Biochemist: The target is a CENP-V/GFA domain-containing protein: MAITGGCLCGAVRFAIEAEAPIGVRQCWCRVCQRLGAGSGTVNAIFASEAVTVSGPLTDYVSTADSGSVMHRRFCARCGTPVFSEAEPRPHQIVVRAGTLDDPELAPPGAVIWTKSAPSWACFDPSLPLIEGQAPPAAS

The starting binder is an antibody Fv: VH: QVQLVQSGAEVKKPGSSVKVSCKASGGTFTNRYIHWVRQAPGQGLEWIGRIDIDDGYTNYNQKFKGRATITADKSTSTAYMELSSLRSEDTAVYYCARGKGSSSTSLLYWGQGTLVTVSS VL: QIQLTQSPSSLSASVGDRVTITCSASSSIYVLYWYQQKPGKAPKAWIYYTNKLESGVPSRFSGSGSGTDYTLTISSLQPEDFATYYCQQTDSLPLTFGGGTKVEIK

The predicted pose of the binder on its target:
């Protein structure tokens, strides 16, 4: 059984050979706020080898202060953010939960970078709230 | 089925250059990275670099800085690796390889290899 | 760059023996890959994500490990297992391989 999704315009499509994400986090870091139009991003983690993709992706590459190279990929036609990948953790890829055909497959298990959230942000209080970066997900 | 077919063996003189090609075919959802790995006779495997064939983004092993150039032609699904200023220690089988799914580092599918001999 | 040290560099074993190959990383890594290579052929992906077998790999092969120490084990060596085995790390560019372990049946 495969999890499927794509961008707003349909030009980018993906399939994931998995029953569920390895983990799901809602991130409120300032980068995720810019990507998610203010409310951060909900990030579903999968094994990189399980994800197959077609269609035109543009890759925005940047280097964090730690030296980690980050890839952020979005549809070249409509701009929908789809994936991110950290070069030091290439065994995992992040899928933006909003691109899933069934978003119920990616309920957040934690909220991270809450210290960067604006005062109007609203969090599910039943979830773990982590001020900064969460530990890496187990694969 | 994904296939990687490389250009044929080459014999080169020291100081010259070689350009090896790798044509990818098959598969519906293909990995965007092609890697180059070499193996000197009786020796282990050495990663040269990789290219994202969709946008040309490359990463190189610093050992080959200034000598290796990896390029791609998306319209023909072909990657190229050029190594300049050849020395006898560059004699090796040169492989291209492609990963599984969306992995940028796995090497699931391998070309047949291209023997490059640099005669001293 | 992360260096991988394989041990032993070669071994001889009889059909049916249990064979263990080790791979030690110079710093902690998340996952490790293994490749099988027969003479005159390209390497074949064998074990991924430390302990998962590629399609077609016999169940007598297994992988384990974490941090800096990883192993490939063949529970009952068969004649077709004659090959050289390489480990690979993916945590840091450049991608690096171990020096290889040549397995001879005898």

Structural biologist: Every structure and effect I describe comes from computational prediction, with nothing measured.

Biochemist: I number each chain sequentially, prefixing binder residues with H: or L: and leaving target residues bare. Which is predicted to bind more tightly, the H:D55S variant or the starting design?

Structural biologist: H:D55, in CDR-H2, sits near another acid, the target's D59. The variant is predicted to bind more tightly and becomes the incumbent. Serine hydrogen-bonds to D59, probably replacing repulsion with attraction. Elsewhere, H:R32 and H:D52 gain salt bridges to E85 and R73, respectively.

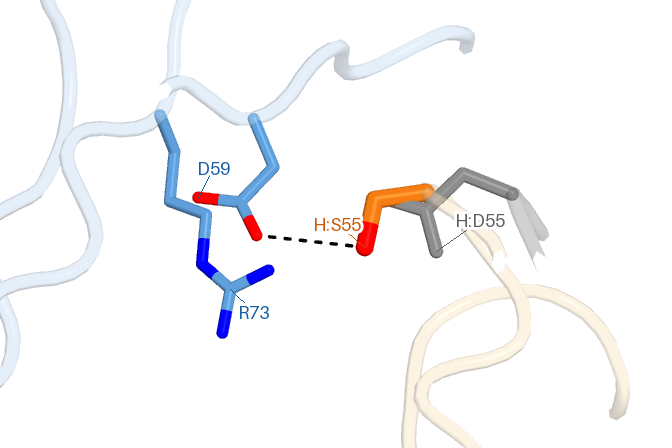
H:D55S beside D59 and R73, with the old side chain gray, the new one orange and target residues blue. Throughout, dashed lines are the polar contacts of just the one model drawn; the text counts only contacts that most of the models share.

Biochemist: How would predicted binding shift with H:G101Y?

Structural biologist: This CDR-H3 glycine grazes S48, E49, V51 and T52. Binding is expected to weaken greatly. No reliable pose emerges, so I can only suspect that the loop lacks room for a ring.

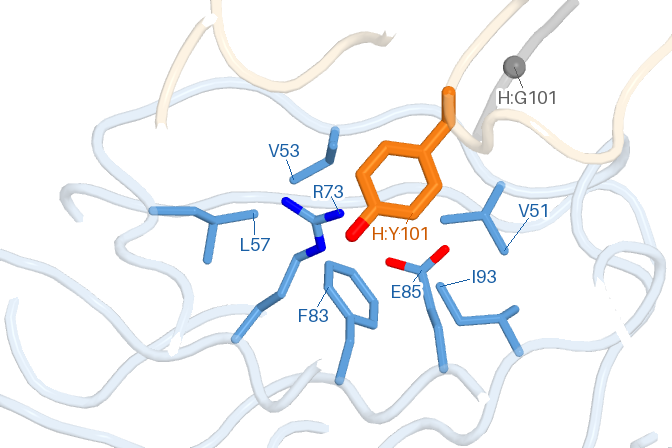
H:G101Y with target V51, V53, R73, F83 and I93.

Biochemist: What consequence does H:S55M have?

Structural biologist: The serine rests against D59 and hydrogen-bonds to it. Predicted binding becomes much weaker. The variant cannot be placed with confidence, but since serine outranks both methionine and aspartate, this position seems to suit something small, polar and uncharged.

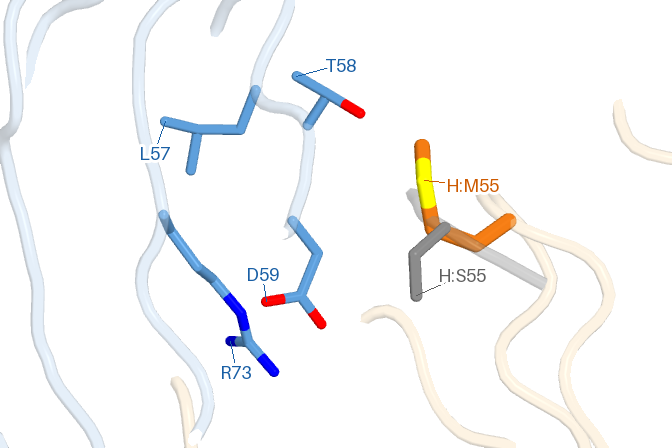
H:S55M with target L57, T58, D59 and R73.

Biochemist: Compare H:R32E with the incumbent: which is expected to bind more tightly?

Structural biologist: H:R32, in CDR-H1, pairs with E85 while lying against the similarly charged R73. The incumbent is predicted to win by a wide margin. Glutamate finds no lasting contact and the binder docks differently, perhaps because E85 now repels it.

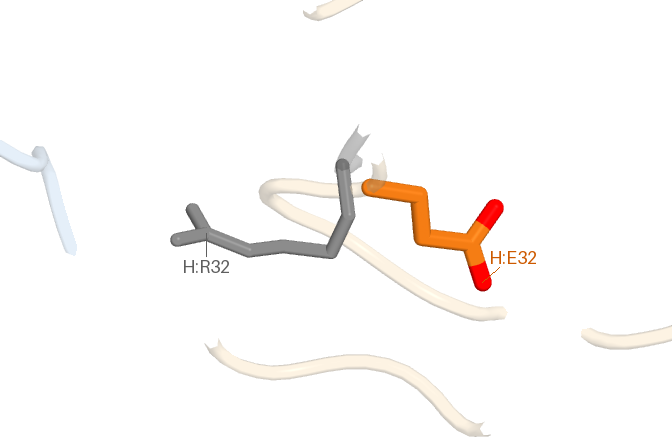
H:R32E, with the old binder laid onto the new pose and no target residue near enough to draw.

Biochemist: How would modelled binding change with H:D54N/L:Y30D?

Structural biologist: H:D54 in CDR-H2 brushes L57, and L:Y30 in CDR-L1 leans on target H91. Modelled binding strengthens, so both swaps join the incumbent. H:N54 hydrogen-bonds to the G55 backbone and meets L57, while L:D30 has no consistent partner. H:S55 loses its hydrogen bond to D59. Asparagine can donate a hydrogen bond where aspartate cannot, which may help, but neither swap is tested alone.

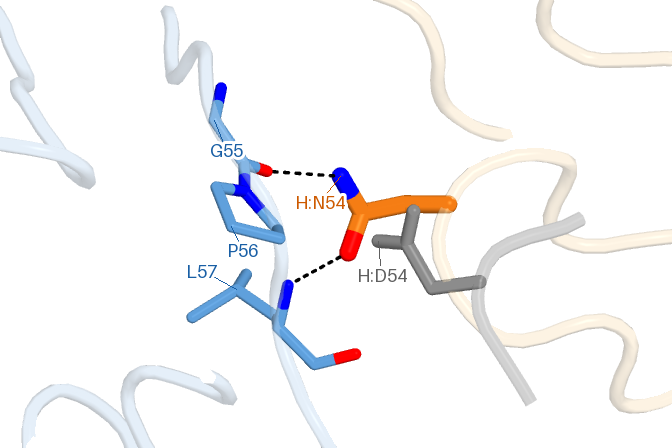
H:D54N with target G55, P56 and L57.

Biochemist: What does H:G101P do to predicted binding?

Structural biologist: The glycine still skims S48, E49, V51 and T52. Computed binding falls sharply, with no trustworthy pose. Proline restricts the backbone and removes its amide hydrogen, so the loop may need glycine's flexibility as well as its size.

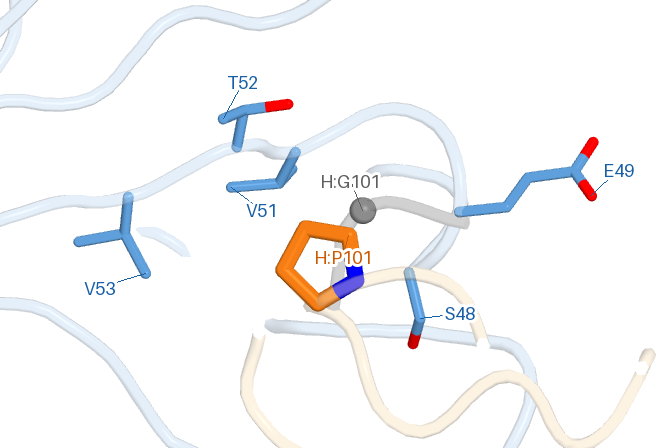
H:G101P laid onto the earlier pose, with target S48, E49, V51, T52 and V53.

Biochemist: Which is predicted to hold the target more tightly, H:S102L or the incumbent?

Structural biologist: H:S102, in CDR-H3, pairs backbone to backbone with S48 and V51, and its hydroxyl bonds to the V51 backbone. The prediction favors the incumbent. Leucine keeps the backbone pairing and reaches hydrophobic V53, F83 and I93, but that apparently fails to repay the lost hydroxyl bond. H:N54 also loses its bond to G55.

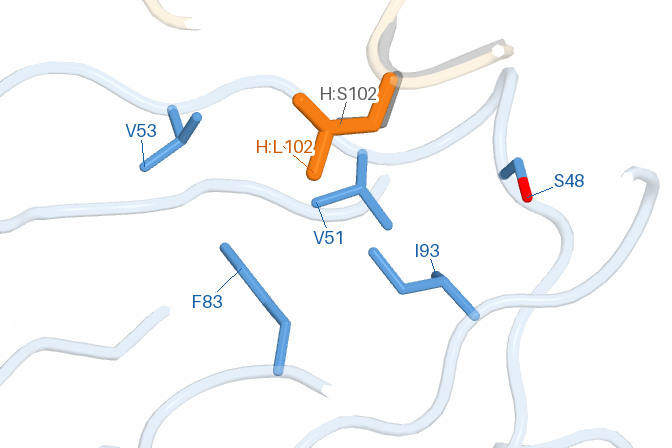
H:S102L with target S48, V51, V53, F83 and I93.

Biochemist: How would computed binding shift if the binder took on H:D52F/L:Y49R?

Structural biologist: H:D52 in CDR-H2 forms a salt bridge with R73, and L:Y49 in CDR-L2 lies against target E49 and H91. Binding is expected to weaken greatly. The pose moves, with phenylalanine against D59 and R73 and arginine against E49 alone. Losing the salt bridge or the tyrosine's packing could each be costly.

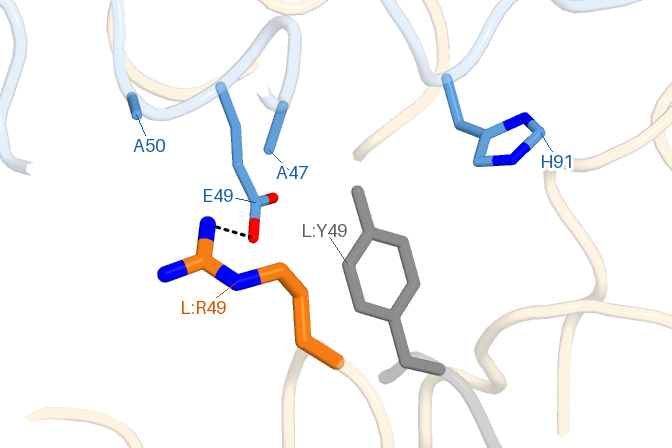
L:Y49R with target A47, E49, A50 and H91.

Biochemist: What follows from H:Y57T/H:G101R?

Structural biologist: H:Y57 in CDR-H2 covers target V61 and H71, while H:G101 lightly meets the stretch around E49. Predicted binding becomes far weaker, and the pose is uncertain. That fits the other replacements of this glycine, though removing the tyrosine ring may also hurt.

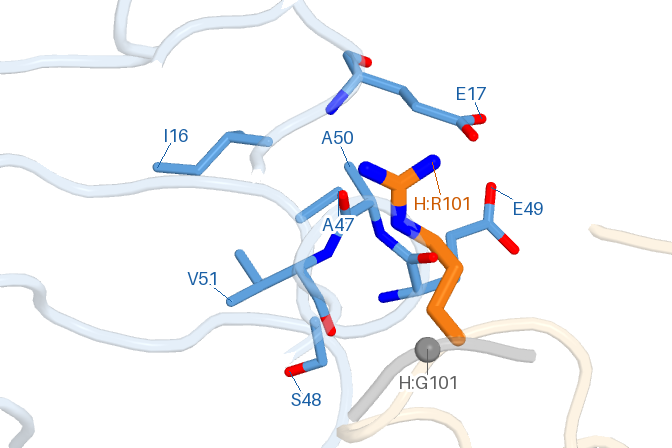
H:G101R laid onto the earlier pose, with target E17, S48, E49 and V51.

Biochemist: Between H:S102E and the incumbent, which has the higher predicted affinity?

Structural biologist: Serine holds S48 and V51 through its backbone, and V51 through its hydroxyl too. The incumbent is predicted to be tighter. Glutamate keeps the backbone pairing and bridges to R73, but the pose moves and H:Y33 and H:D52 lose their bonds to that arginine. The new acid may be competing with the binder's own residues.

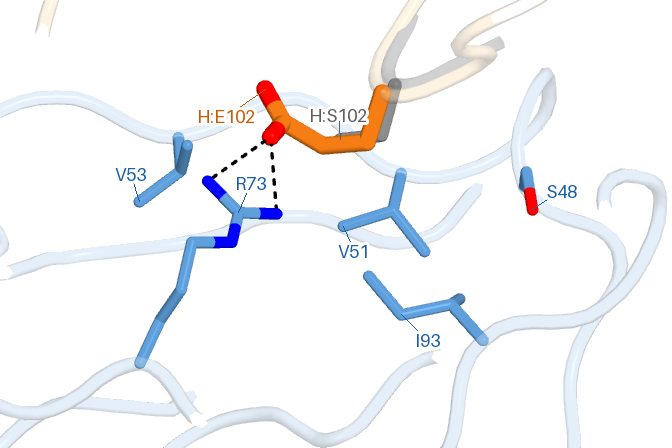
H:S102E with target S48, V51, V53, R73 and I93.

Biochemist: How is binding expected to respond to H:R50H/H:S102T?

Structural biologist: H:R50 in CDR-H2 only just reaches E87, and H:S102 has the same bonds to S48 and V51. Modelled binding weakens. Histidine makes no stable contact. Threonine retains the backbone pairing and touches I93, but its hydroxyl bonds to the backbone of S48 instead of V51. Either that rearrangement or the lost charge near E87 could be responsible.

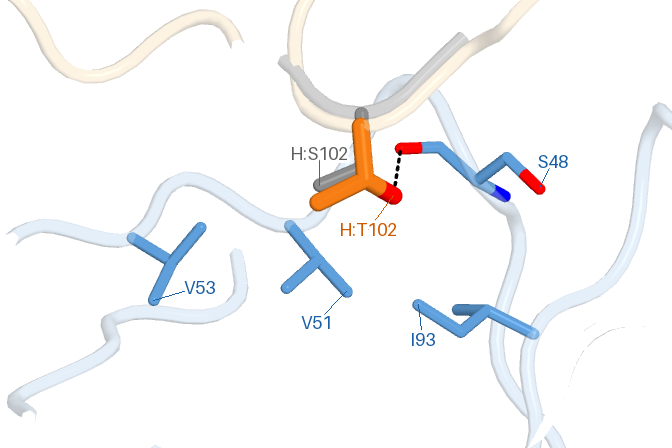
H:S102T with target S48, V51, V53 and I93.

Biochemist: What consequence does H:K100N have?

Structural biologist: This CDR-H3 lysine lies against E49. Predicted binding becomes much weaker. Asparagine hardly reaches E49, and the bond from H:N54 to G55 disappears. A long, positive side chain probably suits this acidic area, although the contact changes are modest for so large a drop.

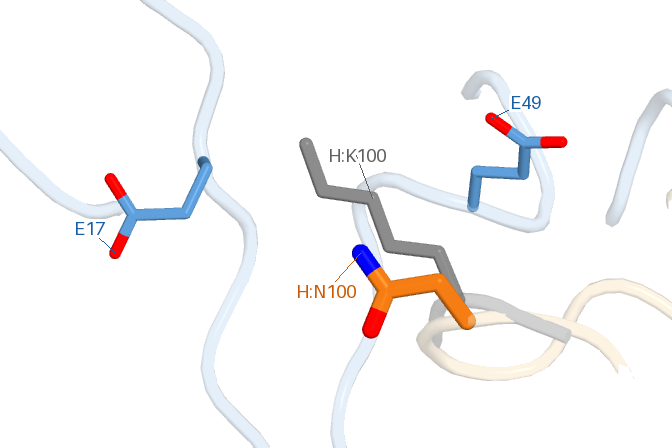
H:K100N with target E17 and E49.

Biochemist: Set H:N54F/H:S104W against the incumbent: which is expected to be tighter?

Structural biologist: H:N54 bonds to the G55 backbone and touches L57, while H:S104 in CDR-H3 grazes P90. The incumbent is predicted to be far tighter. Phenylalanine keeps L57 but forfeits the hydrogen bond, and tryptophan spreads over target H71, E85, E87 and P90. The lost bond may matter, as may covering acids with a largely nonpolar ring.

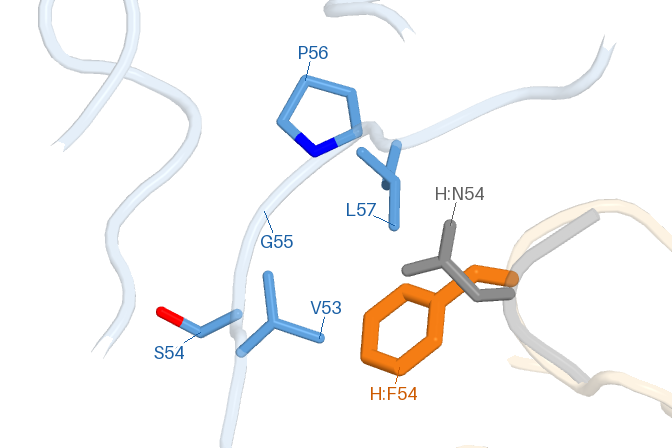
H:N54F with target V53, S54, G55, P56 and L57.

Biochemist: How would modelled binding shift with L:Y33P?

Structural biologist: This CDR-L1 tyrosine rests on target H91. Binding is expected to weaken. Proline has no regular target contact, the pose moves, and H:R32 loses its bridge to E85. I suspect the ring helps seat the binder, or proline distorts the local backbone.

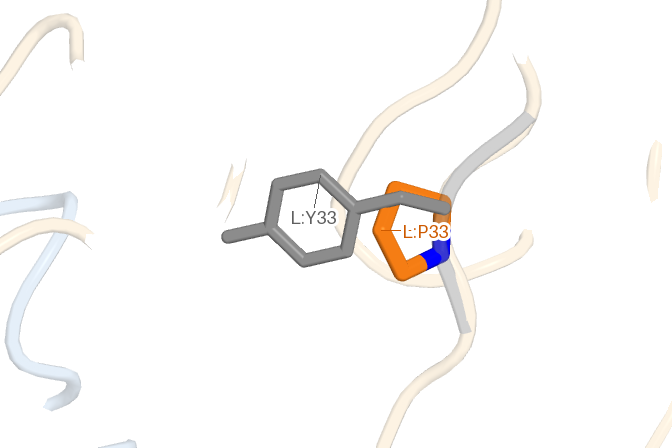
L:Y33P, with the old binder laid onto the new pose and no target residue near enough to draw.

Biochemist: What effect does H:G101R/H:T105D have?

Structural biologist: In CDR-H3, the glycine skirts S48, E49, V51 and T52, and the threonine sits against P90. Computed binding is much weaker, with no dependable pose to inspect. Losing glycine is again a plausible cause, but the aspartate's share is unknown.

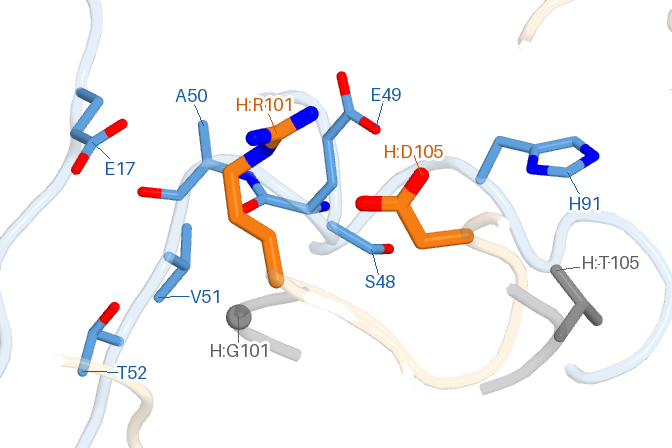
H:G101R/H:T105D laid onto the earlier pose, with target E17, E49, V51 and H91.

Biochemist: Which is predicted to bind more tightly, H:R32Y/H:S103W or the incumbent?

Structural biologist: H:R32 touches V53 and bridges to E85, close to the positive R73. H:S103, in CDR-H3, lies against E49. The variant is predicted to bind far more tightly and becomes the incumbent. In a shifted pose, tryptophan nestles among V51, V53, L57, R73, F83 and I93, while tyrosine merely brushes T52. H:S102 gives up its S48 pairing and its hydroxyl bond to V51. Filling that mostly hydrophobic patch plausibly helps, as might removing a positive charge beside R73, but the swaps cannot be credited separately.

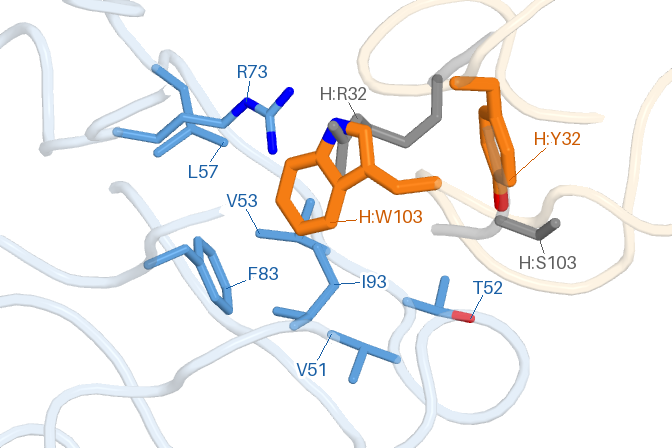
H:R32Y/H:S103W with target V51, T52, V53, L57, R73, F83 and I93.

Biochemist: How would computed binding change with L:Y33F?

Structural biologist: The tyrosine now rests against E49. Predicted binding stays about the same, and the incumbent remains. Phenylalanine makes the same contact, suggesting that the hydroxyl is dispensable here.

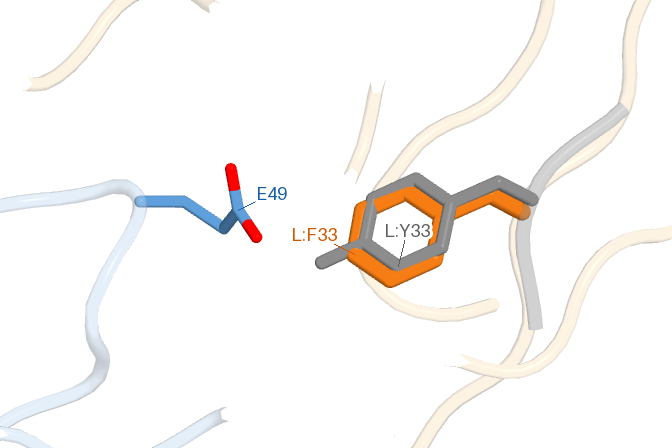
L:Y33F with target E49.

Biochemist: Which variant ranks highest overall?

Structural biologist: The one carrying H:R32Y/H:D54N/H:D55S/H:S103W/L:Y30D, which has a confident pose and much stronger predicted binding than the start: VH: QVQLVQSGAEVKKPGSSVKVSCKASGGTFTNYYIHWVRQAPGQGLEWIGRIDINSGYTNYNQKFKGRATITADKSTSTAYMELSSLRSEDTAVYYCARGKGSWSTSLLYWGQGTLVTVSS VL: QIQLTQSPSSLSASVGDRVTITCSASSSIDVLYWYQQKPGKAPKAWIYYTNKLESGVPSRFSGSGSGTDYTLTISSLQPEDFATYYCQQTDSLPLTFGGGTKVEIK

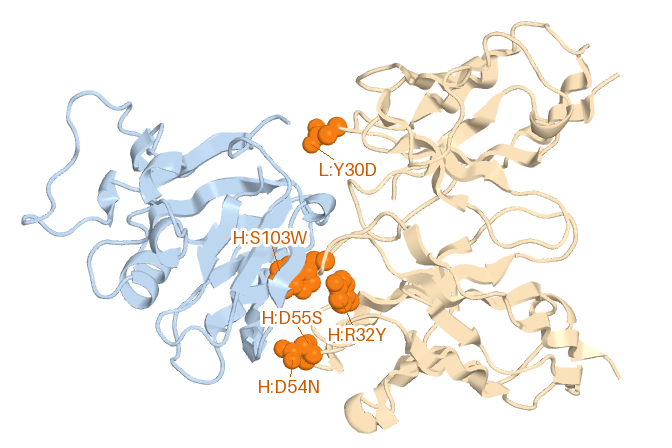
The whole final complex, with the target pale blue, the binder pale orange and side chains that differ from the start as orange spheres.

Biochemist: So what does this target want from a binder?

Structural biologist: The predictions favor a CDR-H3 that places a large aromatic, H:W103, among V51, V53, L57, F83 and I93, accompanied by neutral H:Y32 in CDR-H1. Beside the tryptophan they favor glycine at H:101 and serine at H:102, which in the final pose bonds to the V51 and V53 backbones. Positive H:K100 pairs with E17, while small, polar H:S104, H:T105 and H:S106 hydrogen-bond to E49.

Around that core, they favor complementary charges and hydrogen bonds: H:D52 with R73, H:R50 with E85, H:Y33 with both, and H:Y57 with E87. Compact, neutral, polar residues suit H:54 and H:55, near L57 and D59. On the light chain, rings at L:33 and L:49 lie against E49, and L:D30 ends up bonding to target H91 and S139.

They disfavor replacing H:G101, enlarging H:S102, trading H:K100 for a short neutral residue, an acid at H:32, aspartate or methionine at H:55, and proline at L:33. Extra contact alone is a poor guide, since bulky side chains that reach more of the target can still rank lower when existing hydrogen bonds or salt bridges are lost.